Interviewer: The target is a DUF3284 domain-containing protein from Lactobacillaceae: MQIKLTLNAPVDYLYQQLIDSARADIQQQTGRPAPRQSLQGYEYAKQWSNGLTGNLKITHAQPGVRYAYELETPRDHYGVDYQFAPDTDGHQTVLEYAETFLGKDKKTNANNKLGVLFLGWFRKRRFKKMMNQMAASYNQ

The starting nanobody, numbered sequentially, is: QVQLVESGGGLVQAGGSLRLSCAASGSTFIYFTEGWYRQAPGKQRELVAAIFADGIIIYADSVKGRFTLSRDNAKNTVYLQMNSLKPEDTAVYYCNVFDRGDYWGQGTQVTVSS

In silico complex, binder last:
């Protein structure tokens, strides 16, 4: 899945929202504070509310530029990539969001790709709504 | 297939606090988002707070700083801690999970008196 959005908030604000959320998640999942410096290269075990477990590795944490991670579960291995650029006047952000398949199991991932094609529009719409809501918080 | 059990609503005075709970079961997929929406009489259902699979949390502007979304994965439960409640927070609050479509709880009434 790939999405390009223009969001009504500066890059530094949006990047900081992602980083603040990541730091909170690390503390929740590990019971320890996130690194005070860069999160780049940080890796932790993660559990979701349905009992699934996996591993999250932050591959990029570049302030106002890029936040990216890899997620590995028993079923899937995929990357998530947030890339930010200011628009021409610096009041808005162009976000390029991508989800990339990295898994080795062709049969399992073929079924997931087919499901993503049918549900991709719903995920894209949900993602757009949520990101616009995050951006709207900047002036409040 | 997905089942959501909500609790924690009620009547509270302005400035008070409530904690809503939502226990989810029945899916083997990682949810894209989970969280809370609310609907006041005569208004459209609106997002209150949601958490993404990677831990990103989004709040509606009207509740930011007053409400806190959290998750207890050992109990398969999502919480909404609501502090500094105002009469305008009065609504039916719905637990929501999204993966391939929306799944909703039955709603719990929150009433904030002046």
């Amino acid at each position: 899945m790939q999405i390009k959005l223009t969001l009504n908030a500066p890059v530094d604000y949006l990047y900081q929202q992602l980083i603040d959320s990541a730091r909170a998640d690390i503390q929740q999942q590990t019971g320890r504070p996130a690194p005070r410096q860069s999160l780049q290269g940080y890796e932790y075990a993660k559990q979701w509310s349905n009992g699934l477990t996996g591993n999250l590795k932050i591959t990029h944490a570049q302030p106002g530029v890029r936040y990216a991670y890899e997620l590995e579960t028993p079923r899937d291995h995929y990357g998530v990539d947030y890339q930010f650029a200011p628009d021409t006047d610096g009041h808005q952000t162009v976000l390029e969001y991508a989800e990339t398949f990295l898994g080795k199991d062709k049969k399992t991932n073929a079924n997931n790709k087919l499901g993503v094609l049918f549900l991709g529009w719903f995920r894209k719409r949900r993602f757009k709504k949520m990101m616009n809501q995050m951006a709207a918080s900047y002036n409040q | 297939q997905v089942q959501l059990v909500e609790s924690g609503g009620g009547l509270v005075q302005a400035g008070g606090s409530l904690r809503l709970s939502c226990a989810a079961s029945g899916s083997t997929f990682i949810y894209f988002t989970e969280g809370w929406y609310r609907q006041a009489p005569g208004k459209q259902r609106e997002l209150v707070a949601a958490i993404f699979a990677d831990g990103i949390i989004i709040y509606a502007d009207s509740v930011k700083g007053r409400f806190t979304l959290s998750r207890d994965n050992a109990k398969n439960t999502v919480y909404l801690q609501m502090n500094s409640l105002k009469p305008e927070d009065t609504a039916v609050y719905y637990c929501n999970v999204f993966d391939r479509g929306d799944y909703w709880g039955q709603g719990t009434q929150v009433t904030v008196s002046s």

How does it sit?

Designer: All structures and binding verdicts here come from computation, without measurement. The nanobody's CDR2 lies against target helices, with Phe52 on Phe127 and Met130, and Ile56 on Leu18 and Ser21. Binder Phe32 in CDR1, and Phe98 and Asp102 in CDR3, gather around target Arg126. CDR1 also reaches target Trp48 and Asn50.

Interviewer: What does I30G+R100W do?

Designer: Binder Ile30 rests on target Trp48 and Leu52, and Arg100, in CDR3, on target Leu119. The pair is predicted to impair binding severely. No reliable pose emerges. Glycine may forfeit useful packing, but either mutation could be responsible.

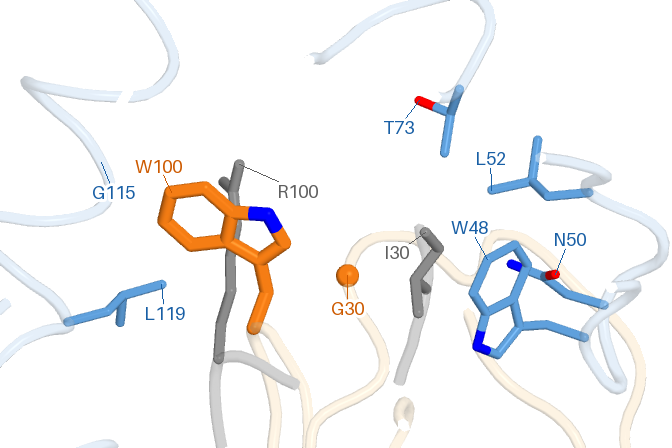
I30G+R100W overlaid on the earlier pose near target Trp48 and Leu119, with old side chains gray, new ones orange and target residues blue. Each close-up shows one of several predicted models, with close polar atoms joined by dashes; only those that persist from model to model count as bonds in the text.

Interviewer: And Y31K+I56A?

Designer: Tyr31, in CDR1, grazes target Ser49 and Asn50, while Ile56 contacts target Leu18 and Ser21. This is a poorer predicted binder. Its placement is uncertain, though alanine may be too small to cover Leu18.

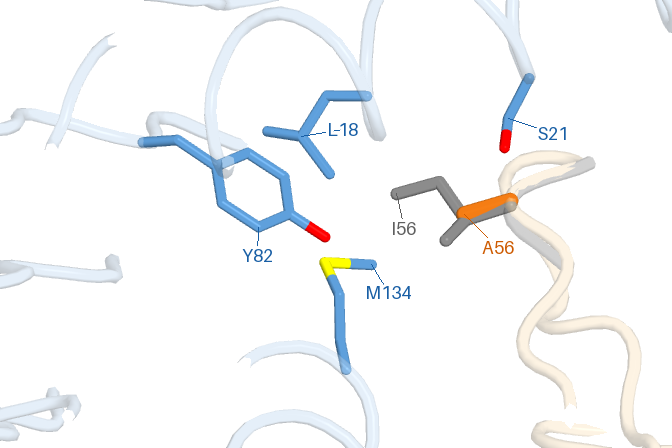
I56A overlaid on the earlier pose, near target Leu18 and Ser21.

Interviewer: What about I58V+Y59L in CDR2?

Designer: Ile58 lies against target Met130, Gln133 and Met134, and Tyr59 brushes target Ser137. The variant is superior by the score and becomes the baseline. Valine keeps those partners, leucine skims Gln133, and binder Asn73 gains a hydrogen bond to target Gln29. Such modest changes leave the cause unclear.

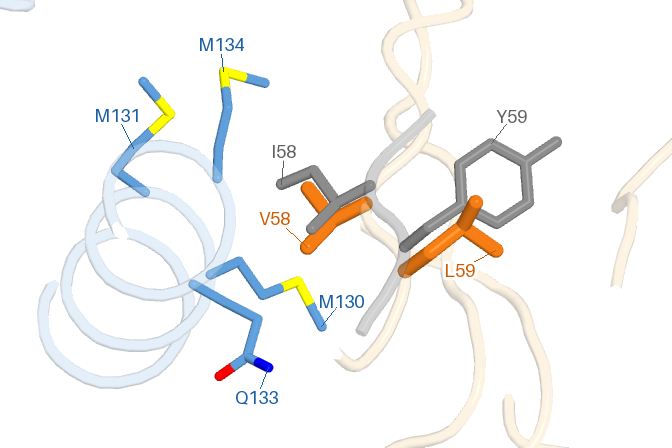
I58V+Y59L beside target Met130, Gln133 and Met134.

Interviewer: How does F32E+I56F compare?

Designer: Phe32 contacts target Met1, Arg123, Arg126 and Phe127; Ile56 meets target Leu18, Ser21 and Tyr82. The mutations are predicted to destabilize the complex greatly. No dependable pose results. Glutamate might complement the arginines but sacrifices aromatic packing, and phenylalanine may crowd position 56.

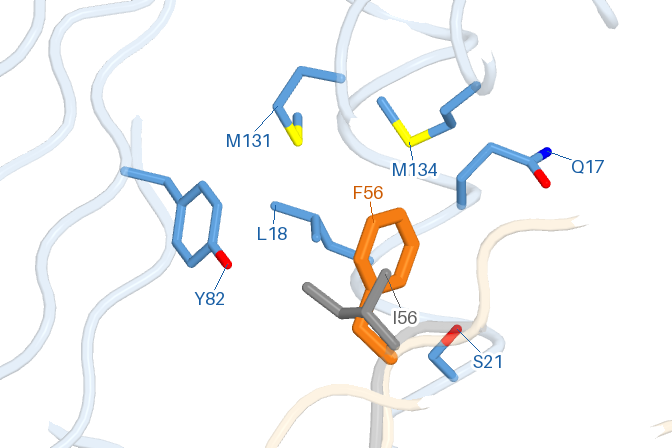
I56F with target Leu18, Ser21 and Tyr82.

Interviewer: What happens with F29D+G55W?

Designer: Phe29, in CDR1, hydrogen-bonds through its backbone to target Asn50. Gly55, in CDR2, hardly reaches target Ser21, Asp25 and Lys46. The pair is predicted to improve binding greatly and is carried forward.

The pose shifts, and Asp29 only grazes target Ser49. Trp55 nestles against target Leu18, Ser21, Ala22, Asp25, Tyr67, Tyr69 and Tyr82, hydrogen-bonding to Tyr69. Its large ring plausibly fills space that glycine leaves empty, although no variant separates the two mutations.

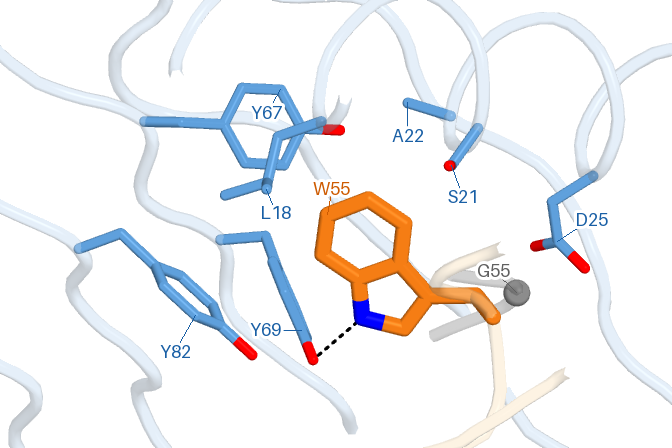
G55W among target Leu18, Tyr67, Tyr69 and Tyr82.

Interviewer: And F98E+R100W in CDR3?

Designer: Both original residues now touch target Phe122, and Phe98 also meets Arg126. This variant is inferior to the new baseline by the score. Glu98 retains only Arg126, while Trp100 moves to target Gly115, Val116 and Leu119. Binder Phe32 and Phe52 also leave target Phe127, so lost aromatic packing may outweigh the new contacts.

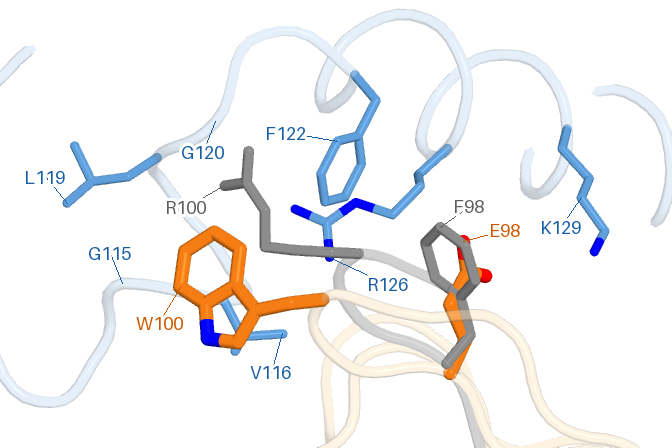
F98E+R100W near target Leu119, Phe122 and Arg126.

Interviewer: What does I56F+D102V give?

Designer: Ile56 sits on target Leu18 and Tyr82, and Asp102 forms a salt bridge with target Arg126. The result is a much poorer predicted binder. The pose is unresolved. Valine cannot pair with a charge, and the ring at 56 may again be too bulky.

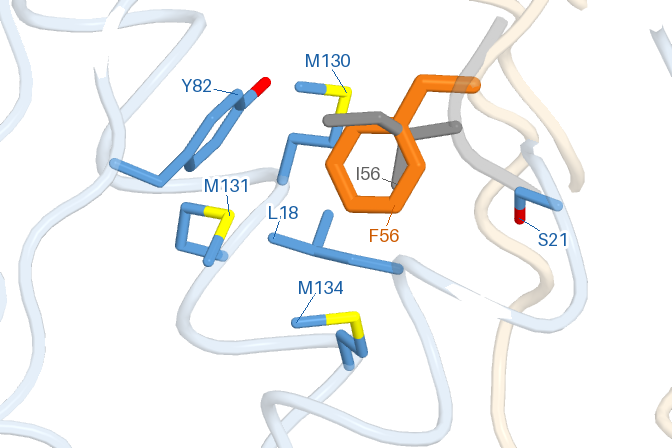
I56F near target Leu18, Tyr82 and Met134.

Interviewer: How about F52D+I57T in CDR2?

Designer: Phe52 lies among target Phe127, Met130, Met131 and Met134, while Ile57's backbone hydrogen-bonds to target Ser21. Binding is predicted to be badly impaired. There is no trustworthy pose to inspect, but burying aspartate's charge in that greasy patch would probably be costly.

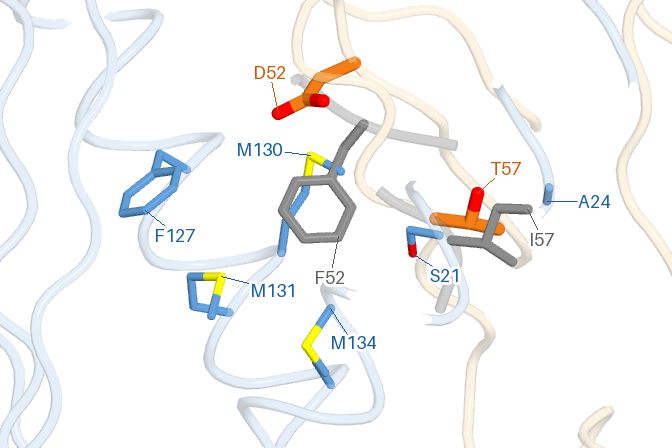
F52D+I57T with target Phe127, Met130 and Ser21.

Interviewer: And F32M+D54S?

Designer: Phe32 covers target Leu119, Arg123, Arg126 and Phe127. Asp54, in CDR2, forms a salt bridge with target Lys46, hydrogen-bonds to Trp48 and touches Val116. These mutations are predicted to destabilize the complex. Methionine loses Leu119, and serine keeps hydrogen bonds to Lys46 and Trp48 without the charge pairing. Either loss could matter.

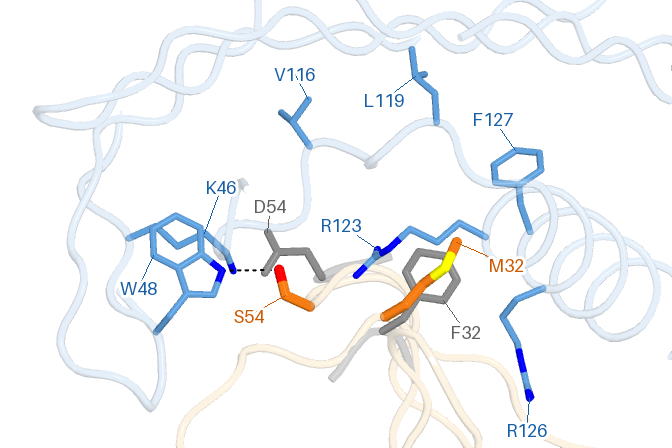
F32M+D54S near target Lys46, Trp48, Leu119 and Arg126.

Interviewer: What comes of A53Y+D99W?

Designer: Ala53, in CDR2, touches target Phe127, and Asp99, in CDR3, makes a salt bridge with target Arg123. By the score, this variant is far inferior. Tyr53 hydrogen-bonds to target Glu99 in a shifted pose, but Trp99 finds no lasting partner. Added bulk may displace the binder just as it loses a charge anchor.

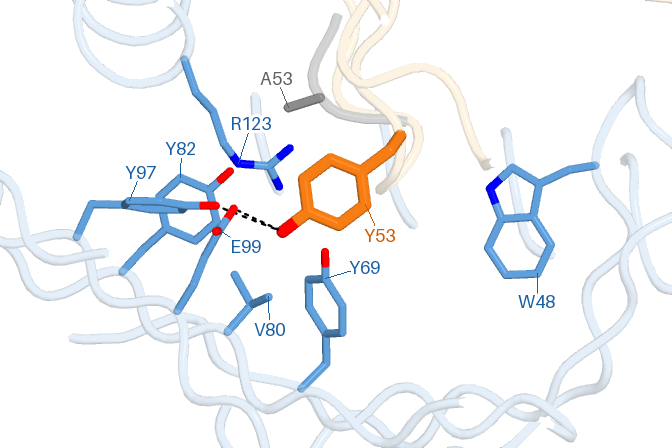
A53Y near target Trp48, Tyr82 and Glu99.

Interviewer: And I56V+F98L?

Designer: Ile56 contacts target Leu18 and Tyr82, and Phe98 target Phe122 and Arg126. Together the mutations make a far poorer predicted binder. The pose moves, with Val56 on target Met134 and Leu98 on target Arg123 and Arg126. Both remain hydrophobic, which suggests that size and shape matter too.

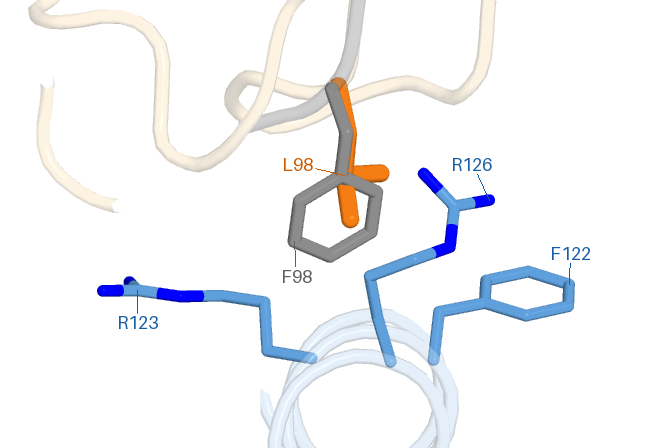
F98L with target Phe122, Arg123 and Arg126, the old binder overlaid on the new pose.

Interviewer: What about I57T+R100E?

Designer: Ile57 has its backbone bond to target Ser21, and Arg100 leans on target Phe122. Predicted binding is essentially unchanged, and the baseline stays. Both contacts survive, probably because one uses the backbone and the other needs no particular charge. This tolerance points to F52D as the likely problem in F52D+I57T.

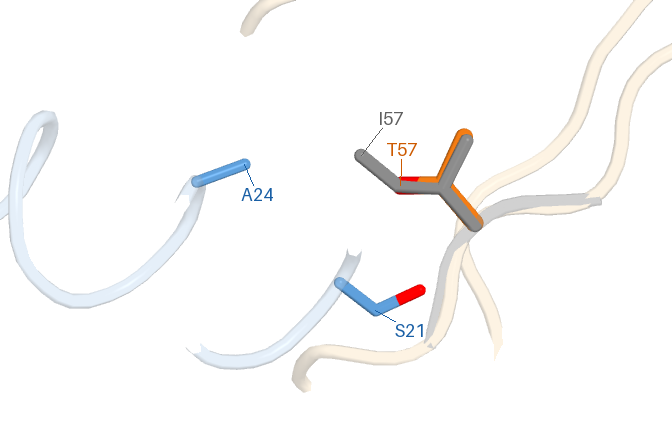
I57T beside target Ser21 and Ala24.

Interviewer: How does F32Y+D102Q fare?

Designer: Phe32 spans target Leu119, Arg123, Arg126 and Phe127, and Asp102 pairs with Arg126. The variant is predicted to destabilize the complex substantially. Tyr32 holds only Arg126, and Gln102 has no persistent contact. The added hydroxyl may fit poorly, while neutral glutamine cannot replace a salt bridge.

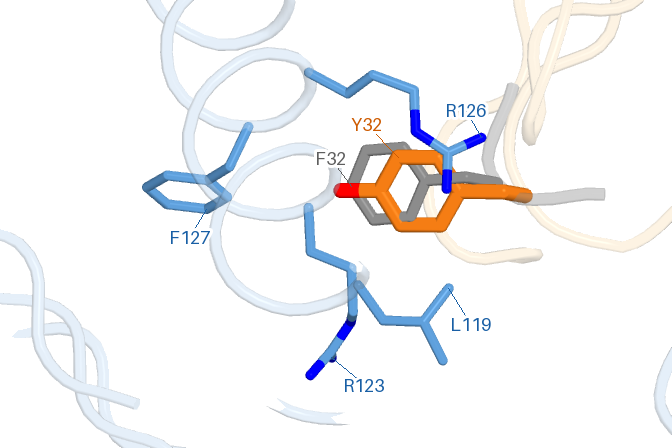
F32Y with target Leu119, Arg123, Arg126 and Phe127.

Interviewer: And I57V+D102I?

Designer: The original residues bond to target Ser21 and Arg126, respectively. This combination is much inferior by the score. Val57 preserves the backbone bond, but Ile102 merely skims target Lys129, and the pose shifts. Since position 57 accepts the similarly shaped threonine, the missing salt bridge is the likelier cause.

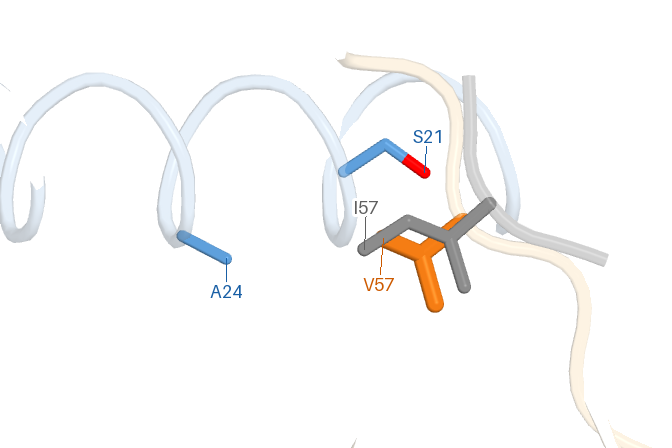
I57V next to target Ser21 and Ala24.

Interviewer: What does F52Q+D102G do?

Designer: Phe52 occupies the target's methionine-rich patch, and Asp102 offsets the charge of target Arg126. The mutations are predicted to impair binding heavily. No convincing pose appears, perhaps because hydrophobic packing and a salt bridge go together.

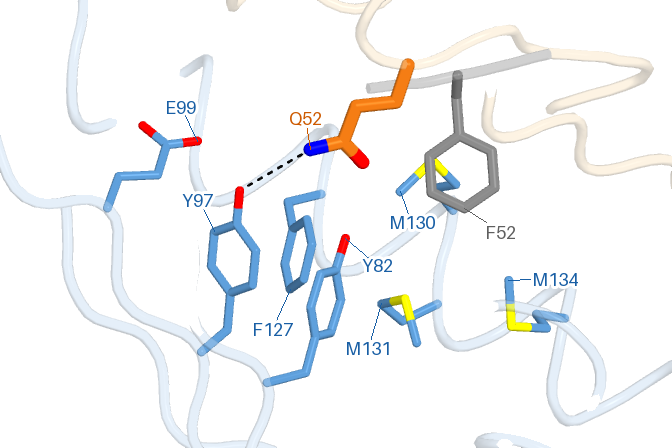
F52Q among target Phe127, Met130, Met131 and Met134.

Interviewer: And F52L+D99S?

Designer: Phe52 reaches target Phe127 and the neighboring methionines, while Asp99 pairs with target Arg123. This is a considerably poorer predicted binder. In a shifted pose, Leu52 keeps Phe127, Met130 and Met131 but loses Met134, and Ser99 makes no steady contact. Reduced coverage and the lost charge may both contribute.

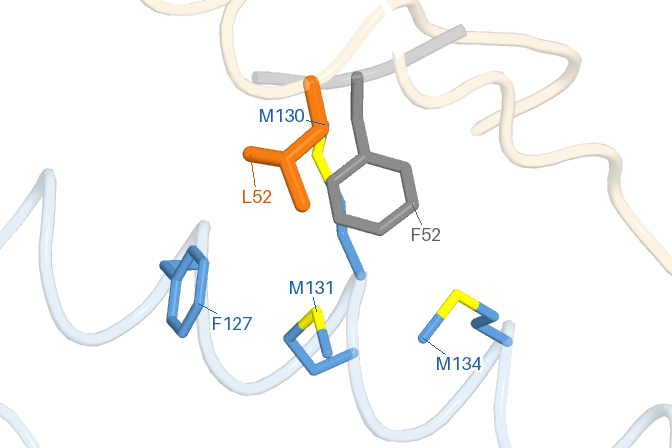
F52L against target Phe127, Met130, Met131 and Met134.

Interviewer: Which design comes out best overall?

Designer: The one carrying F29D+G55W+I58V+Y59L. It is a far better predicted binder than the start, with a confidently modelled interface: QVQLVESGGGLVQAGGSLRLSCAASGSTDIYFTEGWYRQAPGKQRELVAAIFADWIIVLADSVKGRFTLSRDNAKNTVYLQMNSLKPEDTAVYYCNVFDRGDYWGQGTQVTVSS

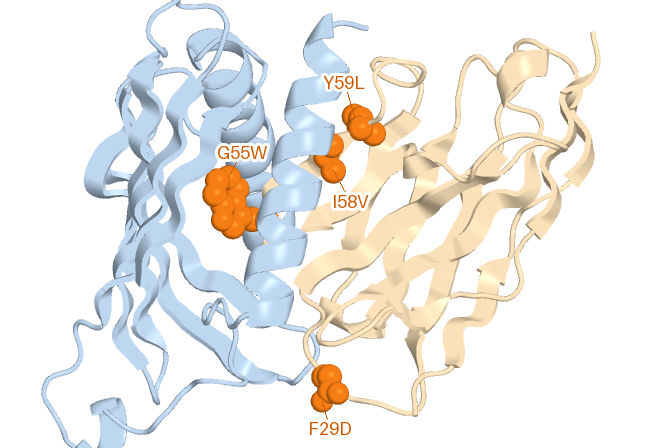
The final complex, target pale blue and binder pale orange, with side chains that differ from the start as orange spheres.

Interviewer: What does this target want from a binder?

Designer: Because the mutations come in pairs, individual roles are inferences. The predictions favor a hydrophobic CDR2 core: tryptophan at 55 against target Leu18 and the nearby tyrosines, isoleucine beside it at 56, and phenylalanine at 52 on target Phe127 and the methionines. They also favor phenylalanines at binder positions 32 and 98 around target Arg126, and aspartates at 54, 99 and 102 facing target Lys46, Arg123 and Arg126, respectively.

There is some latitude for threonine at 57, valine at 58 and glutamate at 100. The predictions argue against removing those aspartates, putting polar residues at 52, resizing 56, enlarging 53 or stripping the side chain from 30.